# Fitting a minibinder to a BlaI/MecI/CopY regulator

An arginine stands out on one helix of this target, a BlaI/MecI/CopY family transcriptional regulator from Verrucomicrobium. A glutamate sits one turn away, with hydrophobic surface nearby. The binder is a 70-residue, three-helix miniprotein. All structures and binding effects here are computed, so experiments could tell a different story.

Target sequence: MKRKLHELSRRERQIMELILVKGSASAAEVEAGIPDAPSYSAIRALLRILEEKGHLKHREEGGRYVYEPIEAPQTASRSALQQVVKTFFGGSLADAVAAFVDDKDGDLSSDELKRLEDIIKKAGKPGSEPRAS

Starting binder: DKKEKRALAEFAKKFEEIFEKYKKGGESKQVVFKKFNQLVDEAEEGGYSEELIKGLFPIYFIFIYLIIQQ

Folding the sequences together gives this model.
């Protein structure tokens, strides 16, 4: 059995965090931006792994690969919420939302609430699917 | 199970406390991400089930994305 080491390794998380902040990055930019960075070849291998895991995509600019998140942050947040609901709330988005809302006084912005509502609607409908853009 | 849900909620609360402090200003995104990763490390070292760890990563990503959107 091959274990998915908790989705992302520590190094993979560092790279994702940097790319999310910058919007995109080449391997050289990742190497420059990470404290105690691993070797350039290790960074390239980790970027390939993140792409294989479905977290990054690349484009070519000036003869080099530039990596960017495969999903927009709002879409990625929806996928994350769906995973939590599936794992801990038996697929009940209403229970998950209620738990978060009851625990806090509604610190969520109107945009954040709308995103949550959209996730709930799309997860509950036949043919729900991620958007291409 | 109930104890797994409570543990996940406790971690989520810790992520939220870090996010609220970030919203008040004064910390870089890099420092905040380091704190988030310390929470992930704590959970991985704390002997929690694989199910809790699988639930924690989406919460980690939610707060990363909230930071990015600030």
């Amino acid at each position: 059995m091959k274990r998915k080491l908790h989705e992302l390794s520590r190094r993979e998380r560092q790279i994702m965090e940097l790319i999310l902040v910058k919007g995109s990055a080449s391997a050289a930019e990742v190497e420059a931006g990470i404290p105690d960075a691993p070797s350039y070849s290790a960074i390239r291998a980790l970027l390939r792994i993140l792409e294989e895991k479905g977290h990054l995509k690349h484009r070519e600019e000036g003869g080099r690969y530039v990596y960017e998140p495969i999903e927009a942050p709002q879409t990625a947040s929806r996928s994350a919420l769906q995973q939590v609901v599936k794992t801990f709330f038996g697929g009940s988005l209403a229970d998950a939302v209620a738990a978060f809302v009851d625990d806090k006084d509604g610190d969520l912005s109107s945009d954040e609430l709308k995103r949550l509502e959209d996730i709930i609607k799309k997860a509950g409908k036949p043919g729900s699917e991620p958007r291409a853009s | 199970d109930k104890k797994e849900k409570r543990a996940l909620a406790e971690f989520a609360k810790k992520f939220e406390e870090i996010f609220e402090k970030y919203k008040k200003g004064g910390e870089s995104k890099q420092v905040v991400f380091k704190k988030f990763n310390q929470l992930v490390d704590e959970a991985e070292e704390g002997g929690y089930s694989e199910e809790l760890i699988k639930g924690l990563f989406p919460i980690y990503f939610i707060f990363i994305y909230l930071i990015i959107q600030q």

Each step mutates the running best and is compared with it. Mutations are always in the binder, and target residues are labelled as such.

## The hydrophobic patch and its rim

Step 1 is p.Pro58Leu, in helix 3, where the proline rests against target Ala80, Gln83 and Val84. The variant is expected to be a weaker binder. It cannot be placed reliably, so contacts offer no explanation.

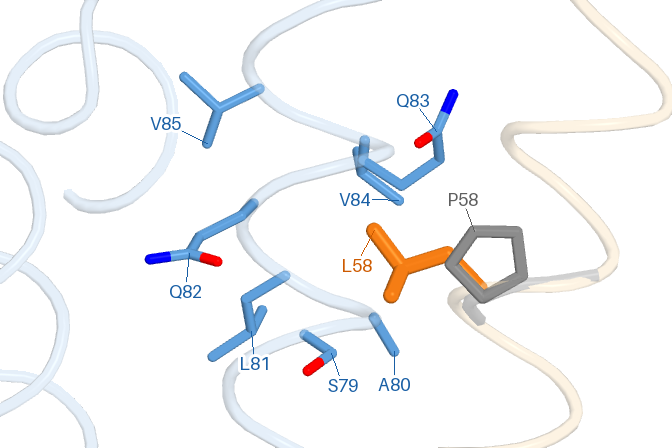
The p.Pro58Leu variant, overlaid on the earlier pose near target Ala80, Gln83 and Val84, with the old side chain gray, the new one orange and target residues blue. Dashes in these pictures mark polar contacts in a single prediction; some don't hold up in repeat predictions, and the text doesn't count them.

Step 2 combines p.Leu8Met in helix 1 with p.Leu52Lys in helix 3. Leu8 lies against target Phe88, which Leu52 only grazes. The predicted effect is negative. The pose becomes uncertain, and either mutation could be responsible.

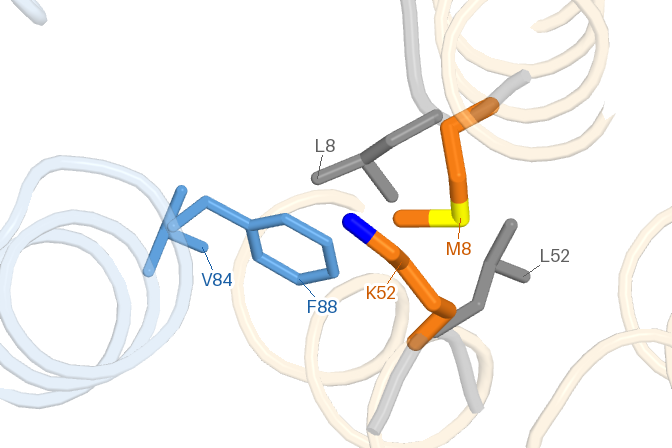
The p.Leu8Met and p.Leu52Lys variant, overlaid on the earlier pose by target Val84 and Phe88.

Step 3 pairs p.Leu52Ala, again beside target Phe88, with p.Phe57Tyr, whose original ring meets target His6 and Glu7. It scores below the running best, with no dependable pose to separate the two effects.

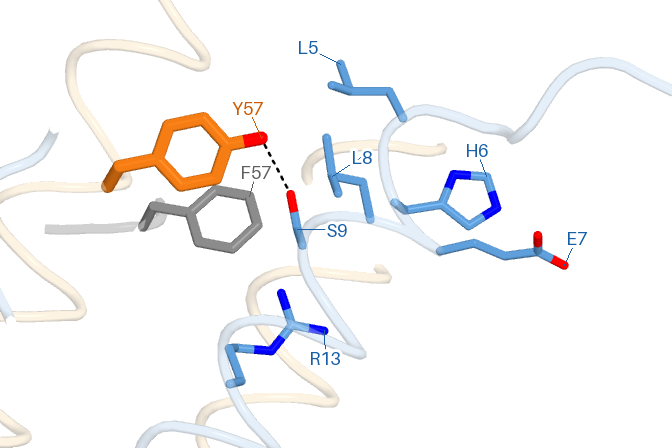
p.Phe57Tyr near target His6, Glu7 and Arg13.

Step 4 changes only the leucine lying against target Phe88, with p.Leu8Asn. This is predicted to destabilize the complex. The docking is unresolved, but a polar amide is probably a poor substitute for leucine against an aromatic ring.

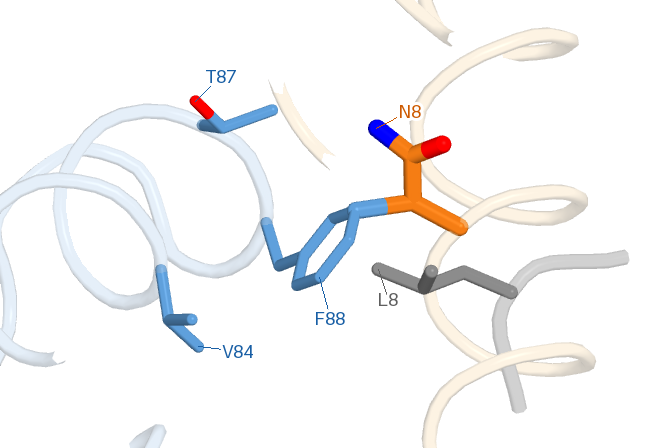
p.Leu8Asn beside target Val84, Thr87 and Phe88.

## The edges of the interface

Step 5 brings p.Asp41Ser and p.Glu51Leu. Asp41, in helix 2, forms a salt bridge with target Arg13, while Glu51 brushes target Thr87 and Phe88. A weaker binder is expected. No clear pose emerges; losing the bridge is a plausible but untested cause.

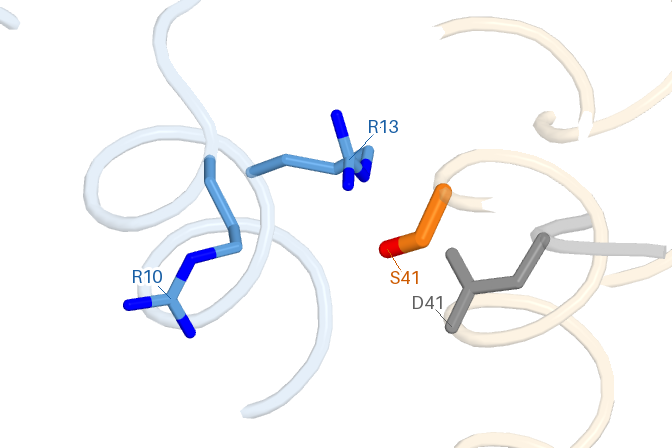
p.Asp41Ser near target Arg10 and Arg13.

Step 6, p.Lys34Ser, alters a helix 2 residue with no lasting target contact. The predicted effect is positive, and this becomes the running best. The binder shifts, yet the serine finds no steady partner either, so its contacts do not explain the gain.

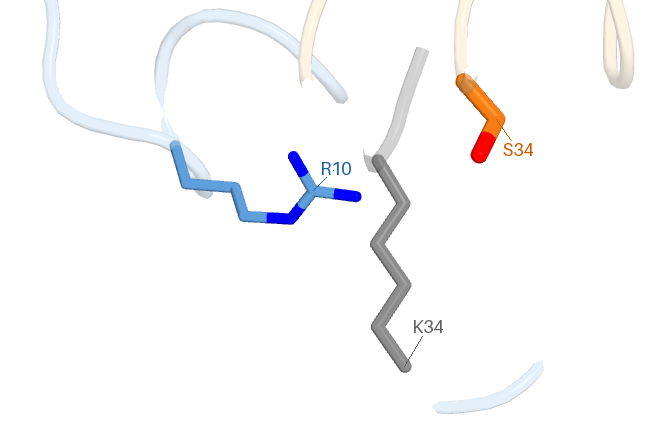
p.Lys34Ser with target Arg10.

Step 7 introduces p.Ala9Ile in helix 1 and p.Gly46Lys in helix 2, neither site touching the target consistently. The pair scores below the running best. Its placement is uncertain and the cause unclear.

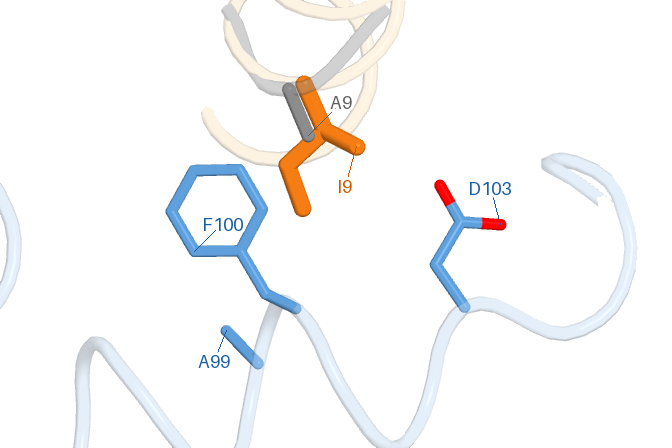
p.Ala9Ile near target Ala99, Phe100 and Asp103.

Step 8 reverses a helix 3 charge with p.Lys54Glu, where the lysine skims target Glu7. The mutation is predicted to stabilize the complex and is kept. Glu54 forms a salt bridge with target Lys4, the pose shifts, and binder Phe61 reaches target His6. An acid likely suits the target's basic N-terminus.

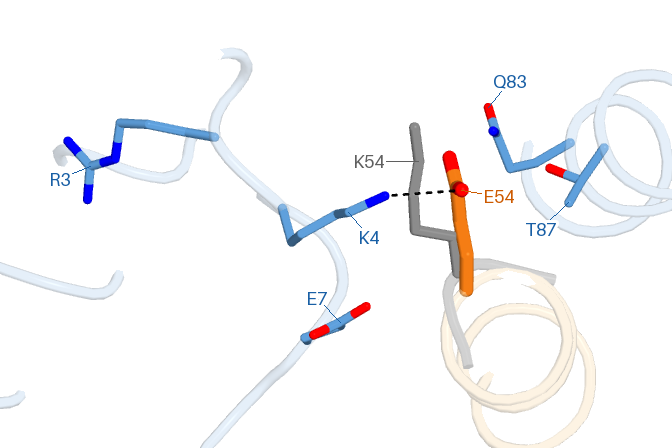
p.Lys54Glu near target Arg3, Lys4 and Glu7.

## The faces of helices 1 and 3

Step 9 is p.Glu16Phe, at a helix 1 position with no regular target partner. Predicted binding is essentially unchanged, so the running best stands. The ring meets target Leu108, Glu112 and Leu116, and binder Glu20 pairs with target Arg115. Binder Lys23 also approaches that arginine, and repulsion may offset the gains.

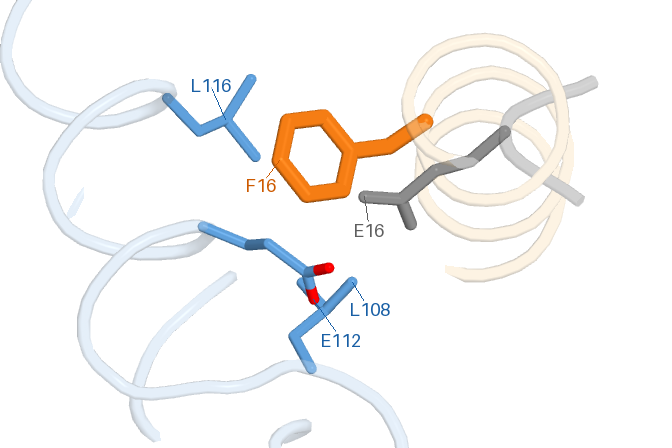
p.Glu16Phe with target Leu108, Glu112 and Leu116.

Step 10 revisits p.Pro58Leu, now with p.Ile68Ala. Pro58 still meets target Ala80, Gln83 and Val84, and Ile68 meets target Leu20 and Val21. This design is expected to be a stronger binder, and both mutations carry forward. Leu58 keeps the proline's partners and adds target His6, while Ala68 touches target Leu20 and Pro73. Given step 1, leucine's value may depend on the smaller residue at 68 or on the intervening mutations.

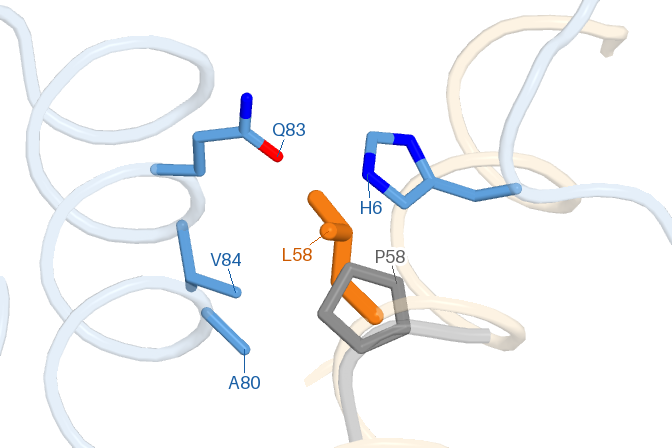
p.Pro58Leu with target His6, Ala80, Gln83 and Val84.

Step 11 makes p.Lys13Gln and p.Phe33Tyr. Lys13, in helix 1, lightly touches target Phe100; Phe33, in helix 2, covers target Glu17 and Val21. The predicted effect is strongly negative. No trustworthy pose remains, and neither mutation can be singled out.

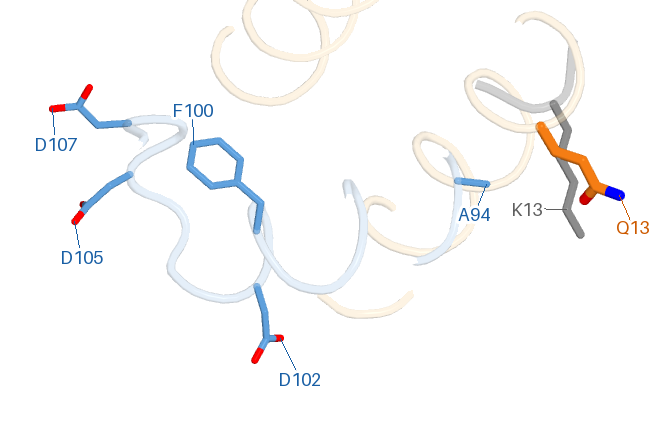
p.Lys13Gln near target Phe100, Asp102 and Asp105.

Step 12 joins p.Ala9Ile and p.Glu16Phe. Ala9 now touches target Phe100, and Glu16 sits near the similarly charged target Glu112. The combination scores above the running best and replaces it. Ile9 reaches target Phe89, Ala99 and Phe100, while Phe16 lies against target Phe100 and Glu112. More hydrophobic coverage and less repulsion probably help, though neither mutation is tested alone in this background.

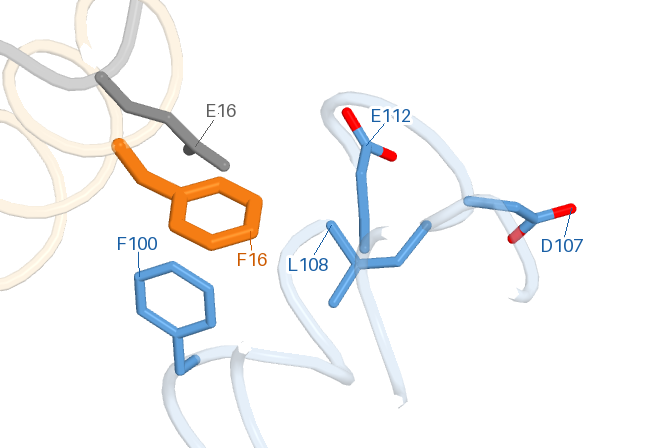
p.Glu16Phe with target Phe100, Leu108 and Glu112.

Step 13 applies p.Leu58Tyr and p.Phe61Ala in helix 3. Leu58 contacts target Leu5, Ala80, Gln83 and Val84; Phe61 nestles among target Leu5, Leu8, Met16 and Leu20. A much weaker binder is expected. Tyr58 retains the leucine's partners, but Ala61 hardly reaches target Leu5. An emptied hydrophobic pocket is a likely cause, although tyrosine's bulk may contribute.

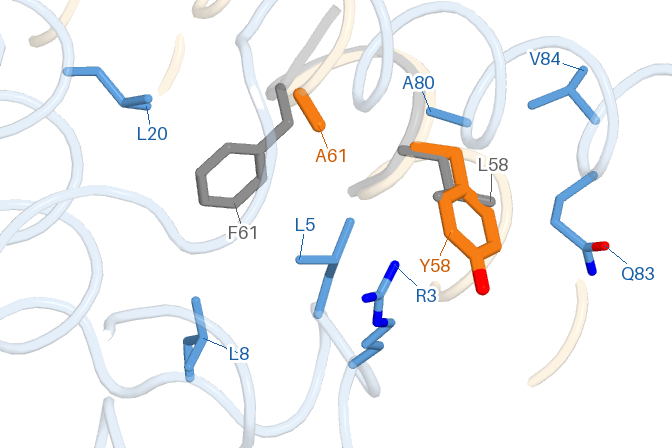
p.Leu58Tyr and p.Phe61Ala near target Leu5, Leu8, Leu20, Ala80 and Val84.

## Around target Arg13 and His6

Step 14 combines p.Lys13Leu and p.Asn37Phe. Lys13 now forms a salt bridge with target Asp103 and a hydrogen bond to the target Phe100 backbone. Asn37, in helix 2, hydrogen-bonds to target Arg13 and Glu17. The pair is predicted to destabilize the complex severely. Leu13 still touches target Phe100, and Phe37 meets target Arg10, Arg13 and Gln14, but nonpolar contact apparently cannot replace the lost polar bonds.

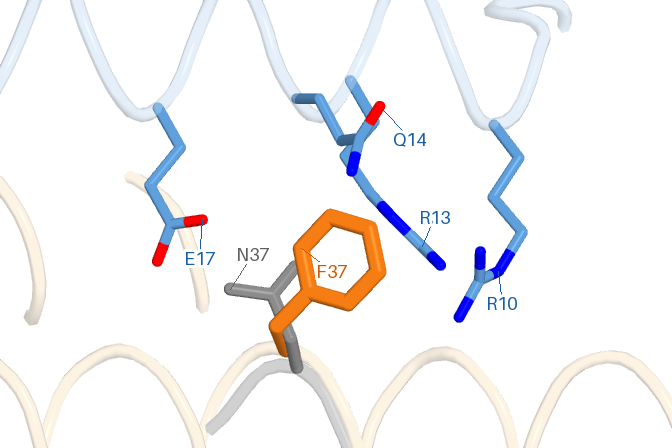
p.Asn37Phe near target Arg10, Arg13, Gln14 and Glu17, with the old binder overlaid on the new pose.

Step 15, p.Glu54Ile, replaces a glutamate that touches target Lys4 and hydrogen-bonds to the target's His6 side chain and Leu5 and His6 backbone. It scores about level with the running best and is not adopted. Ile54 only skims target His6 and Glu7, while binder Val40 gains target Arg13 and binder Glu51 gains target Phe88. With the acid dispensable here, step 8 may owe something to simply removing lysine.

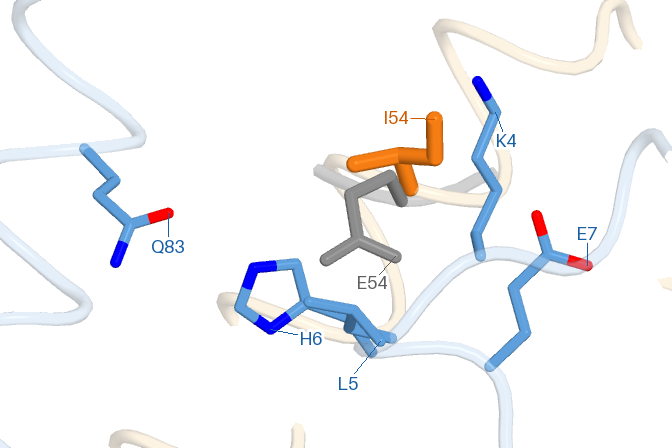
p.Glu54Ile near target Lys4, Leu5, His6 and Glu7.

Step 16 tests p.Phe57Tyr alone, at a ring lying against target Leu5, His6 and Arg13. The predicted effect is negative. Tyr57 keeps those partners and adds hydrogen bonds to target Arg13 and the target Leu8 backbone. However, binder Glu50 loses target His6, and binder Glu54 loses target Lys4. Accommodating the hydroxyl may disturb its neighbors, which would also fit step 3.

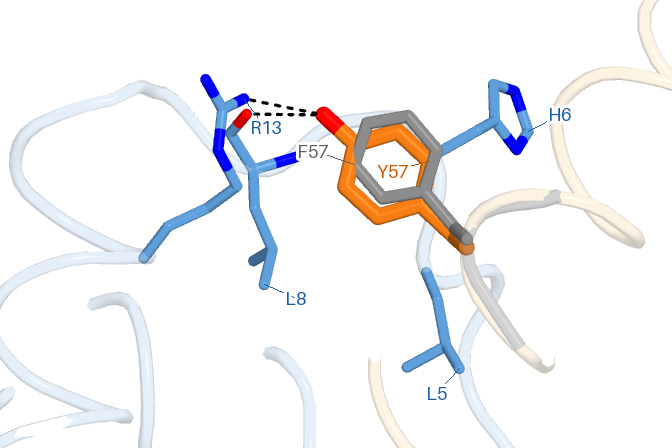
p.Phe57Tyr with target Leu5, His6, Leu8 and Arg13.

Step 17 makes p.Glu51Gln and p.Tyr60Gln in helix 3. Glu51 touches target Thr87; Tyr60 leans on target Arg13 and hydrogen-bonds to target Glu17. The variant scores far below the running best and has no reliable pose. Losing the tyrosine's dual role is a plausible cause, though it is not isolated.

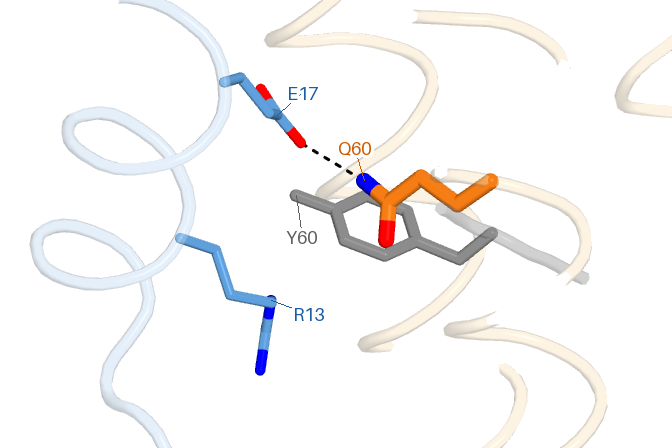
p.Tyr60Gln beside target Arg13 and Glu17.

## Along helix 3

Step 18 pairs p.Leu58Ala with p.Gln69His. Leu58 spans target Leu5, Ala80, Gln83 and Val84, and Gln69 hydrogen-bonds to target Lys122. The predicted effect is sharply negative. Ala58 retains only target Ala80, and His69 has no steady partner, so both losses could matter.

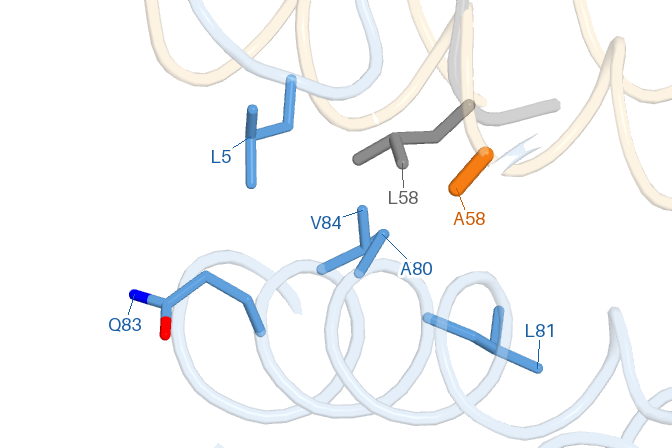
p.Leu58Ala near target Leu5, Ala80, Gln83 and Val84.

Step 19 introduces p.Glu44Lys and p.Tyr65Val. Glu44, in helix 2, grazes target His6 and Arg13; Tyr65 covers target Leu20, Pro73, Ala76 and Ser77. The pair is predicted to stabilize the complex and is kept. Val65 retains target Pro73 and Ser77, while binder Phe61 gains target Ala76 and leaves target Leu8 and Met16. Lys44 sits near the positive target Arg13, which seems unfavorable. The smaller valine may let the helix reseat, but the credit cannot be assigned.

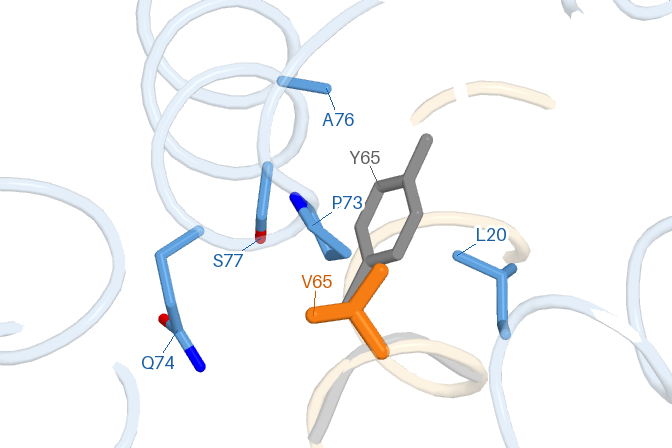
p.Tyr65Val near target Leu20, Pro73, Ala76 and Ser77.

## What this target wants

The step 19 design is the best overall, with a confidently modelled interface and much stronger predicted binding than the start. It carries p.Ala9Ile, p.Glu16Phe, p.Lys34Ser, p.Glu44Lys, p.Lys54Glu, p.Pro58Leu, p.Tyr65Val and p.Ile68Ala.

Final binder: DKKEKRALIEFAKKFFEIFEKYKKGGESKQVVFSKFNQLVDEAKEGGYSEELIEGLFLIYFIFIVLIAQQ

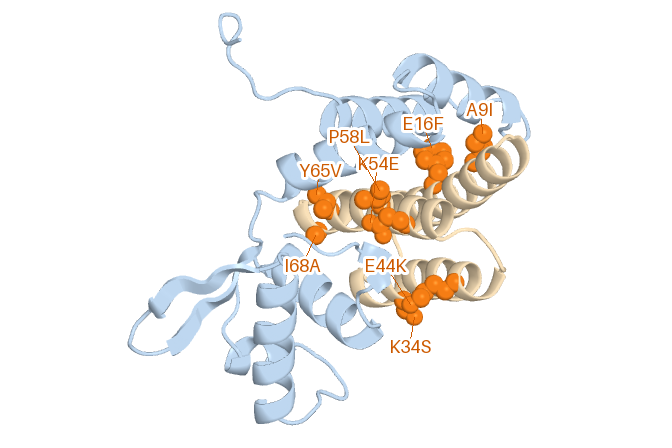
The final complex, with the target pale blue, the binder pale orange and side chains that differ from the start as orange spheres.

The predictions favor hydrophobic faces framed by polar bonds. On binder helix 1, Leu8, Ile9 and Phe16 cover the target surface formed by Phe88, Phe89, Phe100 and Leu116. On binder helix 3, Phe57, Leu58 and Phe61 gather around target Leu5, with Leu58 also reaching target Ala80 and Val84. The smaller binder Val65 and Ala68 fit toward the helix's end.

At the polar sites, the predictions favor keeping binder Asn37, Asp41 and Tyr60 around target Arg13 and Glu17, and binder Lys13 beside target Asp103. Binder position 54 does about as well with isoleucine as with glutamate, and glutamate outperforms lysine.

The clearest things to avoid in the binder are asparagine at 8 and tyrosine at 57. Alanine at 58 or 61, tyrosine at 33 or 58, and replacing Lys13, Asn37 or Tyr60 also look risky, though that evidence comes from paired mutations.